# Shaping a minibinder against a trigger factor domain protein

The surface covered by this binder was mostly helical. On one side lay a long helix bearing acidic, aliphatic and aromatic side chains, and on the other a hydrophobic patch bordered by aspartates and glutamines. It belonged to a trigger factor C-terminal domain-containing protein from Youngiibacter fragilis.

Target sequence: MIIPEDGNMADTVIEKYVQAQEVDVPEDMFEEELRLLLIEEAHRAQYSSFLTGEFRILTPEEKSEAYEALKKIAYLNIKTELVIKNIIEDQHIEVTKEELEEEAYGISLRQNVTLEQIKDFFGEDLSALRQDVLAKKAEKYIRSLTG

Starting minibinder, 94 residues: MDEFIREVLERLAPKFEEWERRIKRLSERFRRRGGSRARFSTRRRLRELRFLFFRIRSILSEIEENGGEIPYERFVELVILFGKFFRLLEILER

The two are predicted to dock like this:
Amino acid sequence: MIIPEDGNMADTVIEKYVQAQEVDVPEDMFEEELRLLLIEEAHRAQYSSFLTGEFRILTPEEKSEAYEALKKIAYLNIKTELVIKNIIEDQHIEVTKEELEEEAYGISLRQNVTLEQIKDFFGEDLSALRQDVLAKKAEKYIRSLTG
Amino acid sequence: MDEFIREVLERLAPKFEEWERRIKRLSERFRRRGGSRARFSTRRRLRELRFLFFRIRSILSEIEENGGEIPYERFVELVILFGKFFRLLEILER
């Protein structure tokens, strides 16, 4: 699996590790992530009302609680990305062509798509998939430290 | 029921071609801009958009292979996936 919907379920170990790290989260990265999450939440709420037939206007308190929750999520998202990046650099994690092809093959099976379709989106050499595989290897490294 | 589903799939076919073109345009735009710290959030979302596209196509192929029959849970999944897909597409295209 490339990345779960929001990364929450398989990432309890990752989340604890990330929370323990001393990493400065740049304000601009946090603000951009929060901005995107706010837009996504607004769209999610609108779509949910369509599915359920219920329209809700949040109270000021509910809006404040949702906003604070999104701030926490935005911060953790950026911190996680930075921790992953630092691990890749510090541990000199690399990806082989064979590992890229193995990942692409796995995607083709899980998503019922051809390898050619995958190469349309990730490049003939699968270079756009490289960051996904690097992140998976960094997560595996983190799990090796805690378990 | 086969005929209704076949009609829906026929209406969706040109939409998938359109959506594929839009995703490829987004991919090229973000490749040209190069890497920066501010682009982590956008890159992650583009990755998710691509996989949502694949997942939706896979479910629709399954429906077609099954003669238009789907379990309720699969139908609910499809609706949710379309919602996530359109949300990401709008955000990324601004």
């Amino acid at each position: 699996m490339i990345i779960p919907e929001d990364g929450n379920m398989a990432d309890t170990v990752i989340e604890k590790y990330v929370q323990a790290q001393e990493v400065d989260v740049p304000e601009d990265m946090f603000e951009e992530e929060l901005r995107l999450l706010l837009i996504e939440e607004a769209h999610r709420a609108q779509y949910s009302s369509f599915l359920t037939g219920e329209f809700r206007i949040l109270t000021p308190e509910e809006k404040s609680e949702a906003y604070e929750a999104l701030k926490k999520i935005a911060y953790l998202n950026i911190k996680t990305e930075l921790v992953i990046k630092n691990i890749i650099e510090d541990q000199h994690i690399e990806v082989t062509k064979e590992e890229l092809e193995e990942e692409a093959y796995g995607i083709s099976l899980r998503q019922n798509v051809t390898l050619e379709q995958i190469k349309d989106f990730f490049g003939e050499d699968l270079s756009a998939l490289r960051q996904d595989v690097l992140a998976k290897k960094a997560e595996k490294y983190i799990r090796s430290l805690t378990g | 029921m086969d005929e209704f589903i076949r009609e829906v799939l026929e209406r969706l076919a040109p939409k998938f071609e359109e959506w594929e073109r839009r995703i490829k345009r987004l991919s090229e735009r973000f490749r040209r801009r190069g890497g920066s710290r501010a682009r982590f959030s956008t890159r992650r979302r583009l990755r998710e958009l691509r996989f949502l596209f694949f997942r939706i196509r896979s479910i629709l192929s399954e429906i077609e292979e099954n003669g238009g029959e789907i379990p309720y849970e699969r139908f609910v999944e499809l609706v949710i996936l379309f919602g996530k897909f359109f949300r990401l597409l709008e955000i990324l295209e601004r």

All structures and changes in binding came from prediction, not from measurement. Each round introduced one or more mutations into the parent sequence, the best design up to that point, and was judged against it. Residues belong to the binder unless identified as the target's.

## Helix 1 and the edge of the hydrophobic patch

Round 1 combined Lys24 to Glu, Phe40 to Ile and Arg47 to Leu, and ranked lower, so the parent sequence stayed. Lys24 and Arg47 had formed salt bridges with target Asp120 and Asp132, while Phe40 had rested against target Met29, Glu81 and Lys85. The variant could not be placed reliably, but removing positive charges opposite aspartates was a plausible cost.

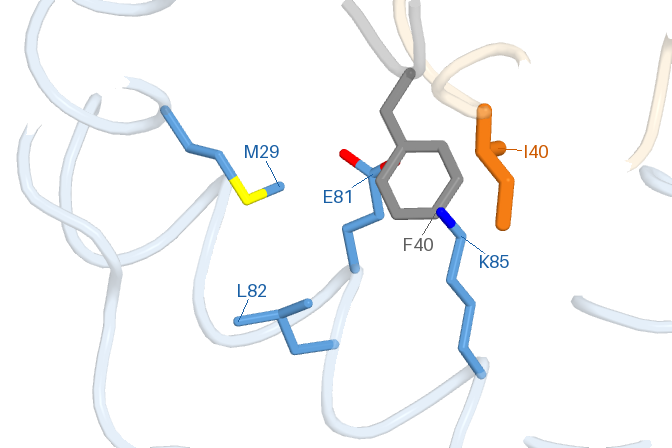
Phe40 to Ile near target Met29, Glu81 and Lys85, with the old side chain gray, the new one orange and target residues blue. Here and below, any dashes link polar atoms that lie close in one sampled model; a bond that most other predictions lack is treated as absent in the text.

Round 2 brought Pro14 to Arg, Glu20 to Tyr, Ile23 to Leu and Leu46 to Phe, which ranked higher and were all kept. Glu20 had held a negative charge near target Asp120, whereas Tyr20 hydrogen-bonded to it. Positions 20 and 23 still touched target Phe121, and 14 and 46 made no lasting contact. Relief of repulsion may have helped, though no mutation was isolated.

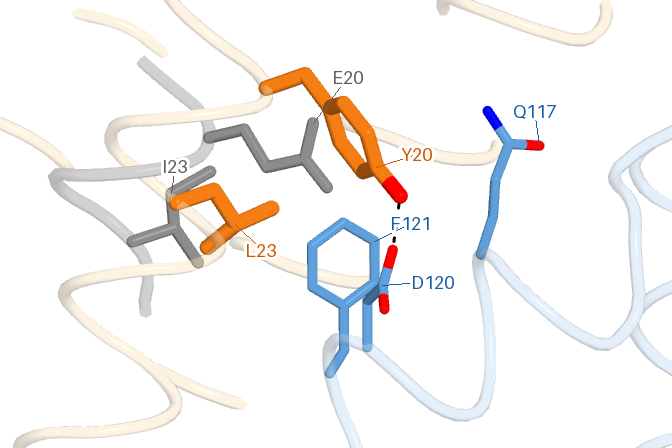
Glu20 to Tyr and Ile23 to Leu beside target Gln117, Asp120 and Phe121.

## The target's acidic stretch

Round 3 changed only Arg39 to Ser, which was predicted to be advantageous and carried forward. This loop arginine had paired with target Asp28 and leaned on target Glu32; serine hydrogen-bonded to the latter. Arg44 also lost its salt bridge to target Glu33. A small polar residue may have suited the loop, but the contacts alone did not explain the gain.

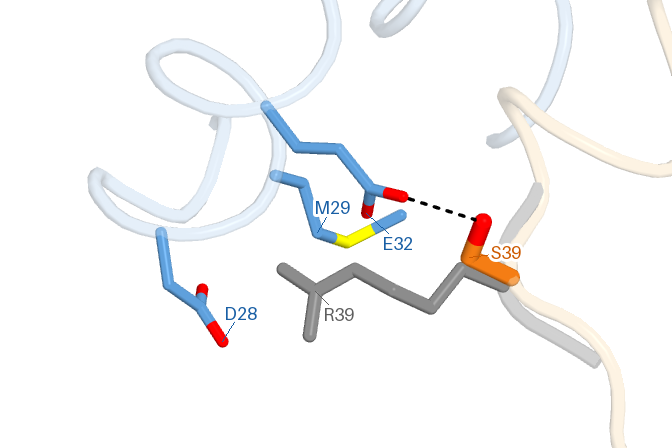
Arg39 to Ser near target Asp28, Met29 and Glu32.

In round 4, Arg45 to Tyr and Arg87 to Phe made binding far less likely, by the model, and were dropped. Arg45 had bridged target Glu33 and Glu40, and Arg87 had lain against target His43 and Arg44. No dependable complex emerged. Tyrosine cannot form salt bridges, which offered one possible reason.

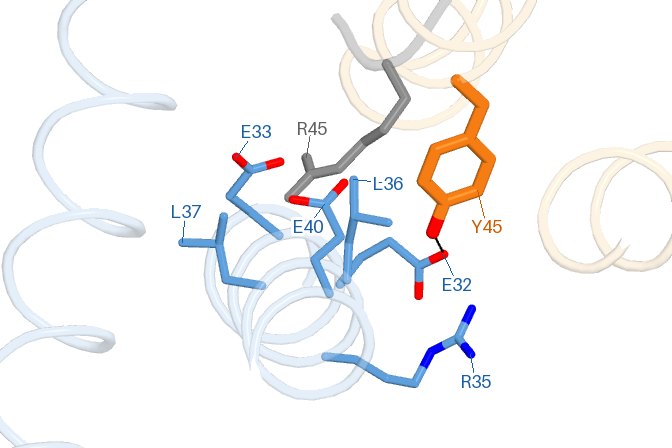
Arg45 to Tyr among target Glu33, Leu36 and Glu40.

## Around target Phe121 and Phe122

Round 5, with Gly35 to Ser, Arg50 to Val and Arg87 to Asn, ranked higher and became the parent sequence. Val50 gave up a salt bridge to target Asp132 but stayed against target Phe121 and Phe122, whose rings plausibly suited a compact nonpolar neighbor. Asn87 hydrogen-bonded to target His43, and Ser35 had no steady partner. The binder also shifted, bringing Phe40 to target Ala135 and Arg43 to target Gln131, so the credit could not be assigned.

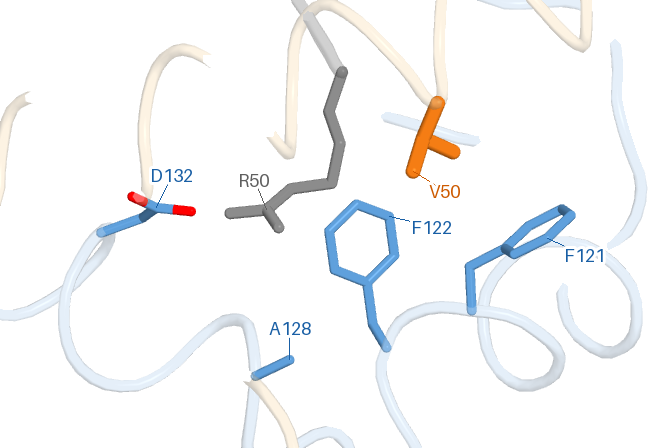
Arg50 to Val beside target Phe121, Phe122 and Asp132.

Round 6 tried Ser41 to Asp, Arg47 to Gly and Phe53 to Asn, a set predicted to be highly damaging and discarded. Ser41 had hydrogen-bonded to target Glu33, but Asp41 put a like charge beside target Glu33 and Glu81. Gly47 lost the salt bridge to target Asp132, and Asn53 scarcely reached target Phe121. Repulsion and lost packing probably compounded each other.

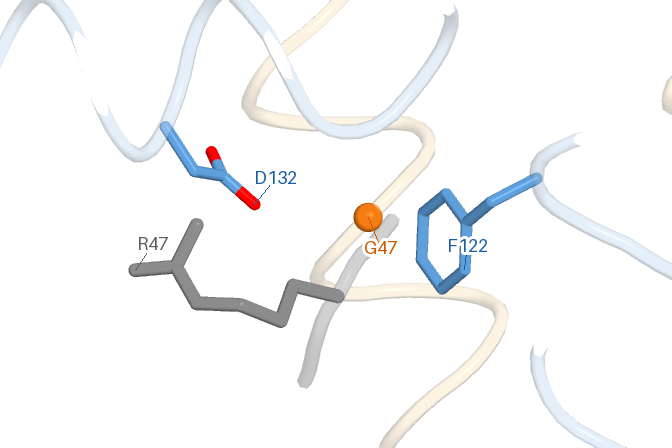
Arg47 to Gly opposite target Phe122 and Asp132.

Leu23 to Phe, Phe51 to Trp and Arg94 to Lys ranked far lower in round 7 and were not kept. Phe23 still met target Phe121. Trp51 retained target Ile107 but traded target Gln111 for Phe122, and Lys94 lost the arginine's salt bridge to target Glu32. Tyr20 no longer hydrogen-bonded to target Asp120, suggesting that the larger rings disturbed the fit nearby.

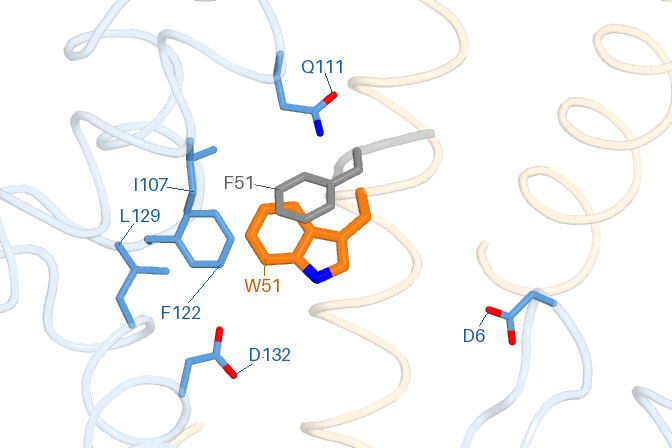
Phe51 to Trp near target Ile107, Gln111 and Phe122.

Round 8 introduced Ser27 to Val, Arg31 to Gln, Arg44 to Phe and Phe54 to Lys. The model judged binding much less likely, and the parent sequence stood. Ser27 had touched target Phe121, Arg31 had hydrogen-bonded to the target backbone at Lys119 and Asp120, and Arg44 had grazed target Glu33. Phe54 had nestled among target Gln111, Val113, Gln117, Ile118 and Phe121. A charge in that largely nonpolar site was a likely liability, although the variant's placement was too uncertain to tell.

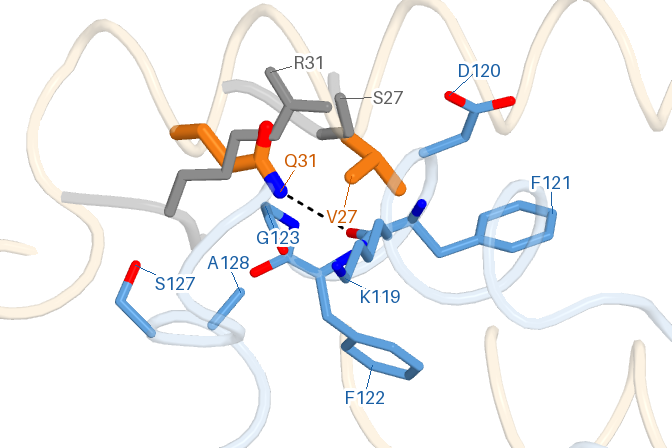
Arg31 to Gln and Ser27 to Val along target Lys119, Asp120, Phe121 and Gly123.

In round 9, Leu23 to Ile, Arg31 to Ala, Phe53 to Leu and Arg94 to Asn were predicted to be tolerated, ranking about level with the parent sequence without replacing it. Ile23 and Leu53 both kept hold of target Phe121, while Ala31 and Asn94 had no stable contacts. The two arginines thus seemed dispensable, though a shift of the binder may have compensated.

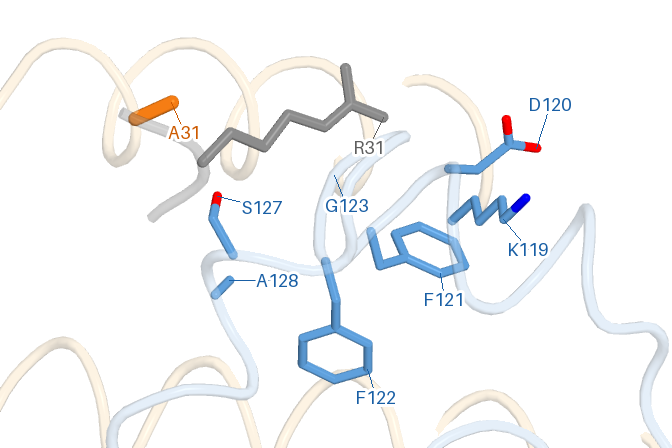
Arg31 to Ala near target Lys119, Asp120 and Gly123.

Round 10 paired Phe40 to Ile with Phe54 to Met; the design ranked much lower and was set aside. Ile40 touched target Met29 and Glu81 but lost a backbone hydrogen bond to the latter and the contact with target Ala135. Met54 kept target Val113, Ile118 and Phe121 but let go of target Gln111 and Gln117. At one or both sites, hydrophobicity without a broad ring was apparently insufficient.

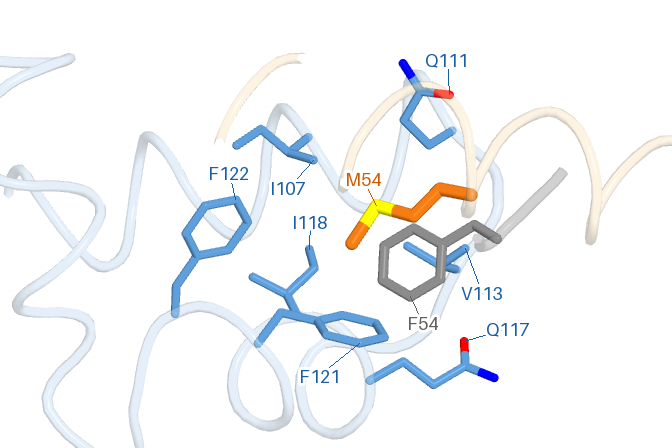
Phe54 to Met among target Gln111, Val113, Gln117, Ile118 and Phe121.

## The long target helix and its surroundings

Round 11 made Gly83 to Tyr and Asn87 to Phe, which the model found more likely to bind, and both were adopted. Gly83 had only brushed target Tyr47, whereas Tyr83 lay against target His43 and hydrogen-bonded to target Gln46. Phe87 gave up a hydrogen bond but covered target Ile39 and His43, and Ile80 gained target Phe50. The rings probably let binder helix 4 bury more surface. Phe87 had also appeared in round 4, so a mutation from a rejected set could still belong in a better design.

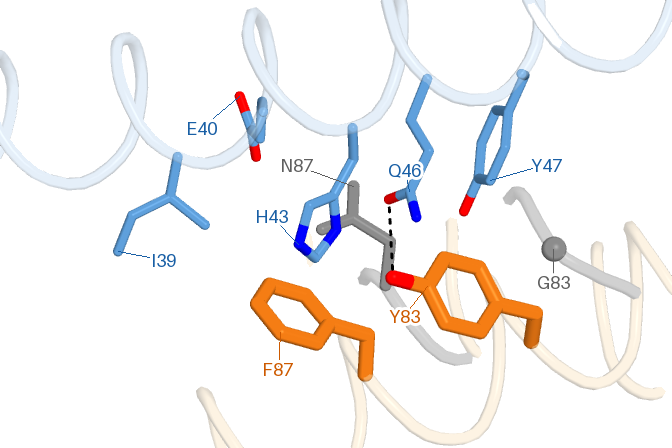
Asn87 to Phe and Gly83 to Tyr along target Ile39, His43, Gln46 and Tyr47.

Ser41 to Arg, Ile80 to Ala and Glu90 to Thr ranked lower in round 12 and were left behind. Arg41 replaced a hydrogen bond with salt bridges to target Glu33 and Glu81. Ala80 lost the isoleucine's contacts with target Tyr47, Phe50 and Leu51, and position 90 had no steady partner either way. Elsewhere, Phe40 changed partners and Arg45 left target Leu36, leaving several possible causes.

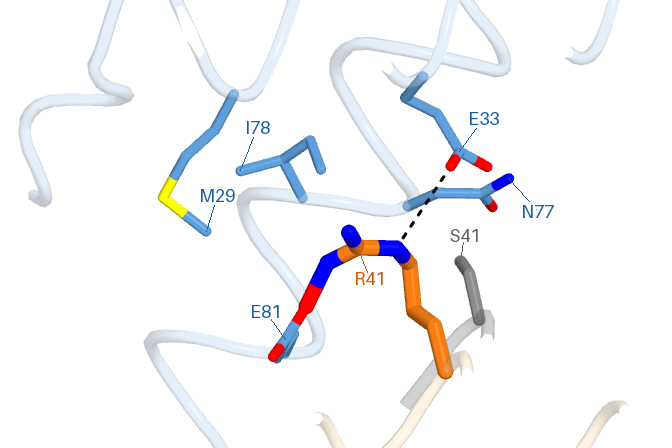
Ser41 to Arg near target Glu33, Asn77, Ile78 and Glu81.

Round 13 tested Ser41 to Arg alone. It was predicted to be damaging, and serine stayed. Arg41 again bridged target Glu33 and Glu81, but Arg45 lost its contact with target Leu36 and its salt bridge to target Glu40. The long side chain seemed to win its charge pairs at a neighbor's expense.

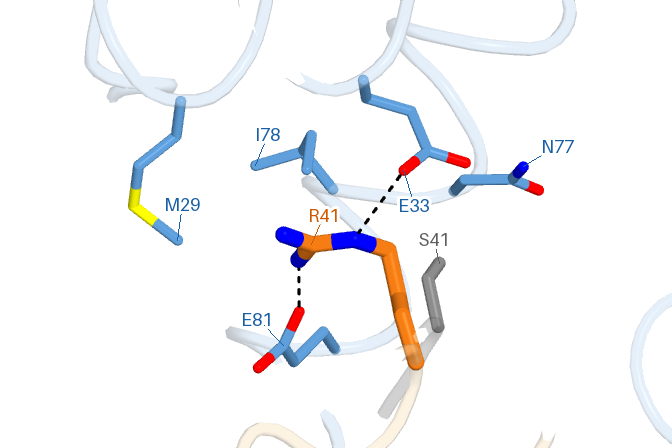
Ser41 to Arg as a single mutation, beside target Glu33, Ile78 and Glu81.

Round 14 combined Arg31 to Leu, Phe51 to Asp and Tyr83 to Asn, and ranked far below the parent sequence, which was retained. Leu31 preserved contact with target Phe122 and Gly123. Asp51 lost target Ile107 and hardly reached target Gln111, while Asn83 exchanged target His43 and Gln46 for Tyr47. The binder shifted, perhaps because aromatic support had gone from both sides of the interface.

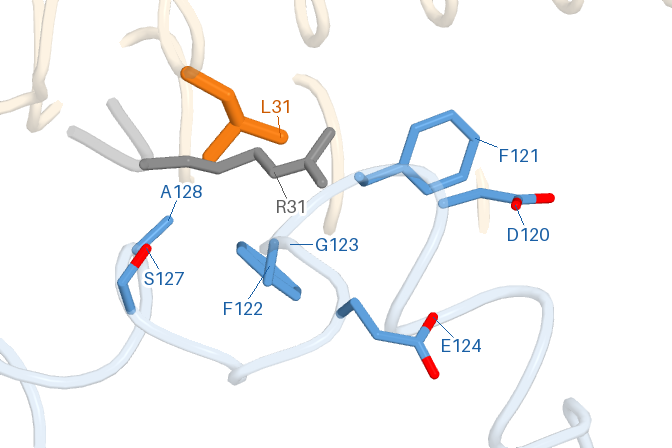
Arg31 to Leu beside target Phe122 and Gly123.

In round 15, Arg45 to Tyr with Ile80 to Ala was predicted to be severely damaging and was rejected. Tyr45 still touched target Leu36, but a hydrogen bond to target Glu40 replaced the salt bridges to target Glu33 and Glu40. Ala80 merely skimmed target Tyr47. Both designs containing Tyr45 fell far, suggesting that the charge mattered, although it was never changed alone.

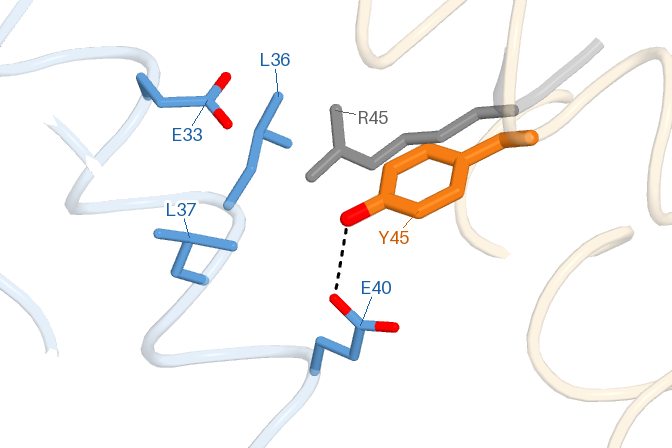
Arg45 to Tyr facing target Glu33, Leu36, Leu37 and Glu40.

## The interface as a whole

The best design came from round 11 and ranked far above the start, with a confidently predicted interface. It carried Arg14, Tyr20, Leu23, Ser35, Ser39, Phe46, Val50, Tyr83 and Phe87.

Final sequence: MDEFIREVLERLARKFEEWYRRLKRLSERFRRRGSSRASFSTRRRFRELVFLFFRIRSILSEIEENGGEIPYERFVELVILFYKFFFLLEILER

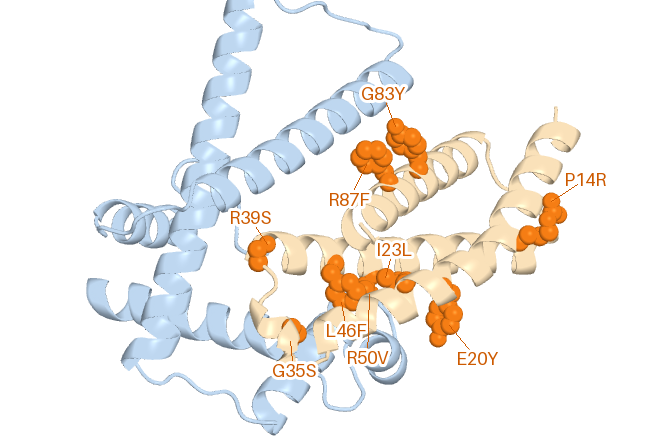
The final complex, with the target pale blue, the binder pale orange and side chains that differ from the start as orange spheres.

The predictions, drawn mostly from grouped mutations, favored nonpolar side chains at 23, 46, 50 and 53 over target Phe121 and Phe122, with phenylalanines at 40, 51 and 54. On helix 4 they favored Ile80, Tyr83 and Phe87 against the long target helix. The target's acidic residues were best met by Tyr20 and Lys24 at target Asp120, Arg45 at target Glu33 and Glu40, and Arg47 at target Asp132.

They disfavored designs that put acids beside the target's acids, introduced charge at 51 or 54, or enlarged 23 and 51 together. Nor did they reward every salt bridge: at 39 and 41, the only positions tested alone, they preferred a small, hydrogen-bonding serine to arginine.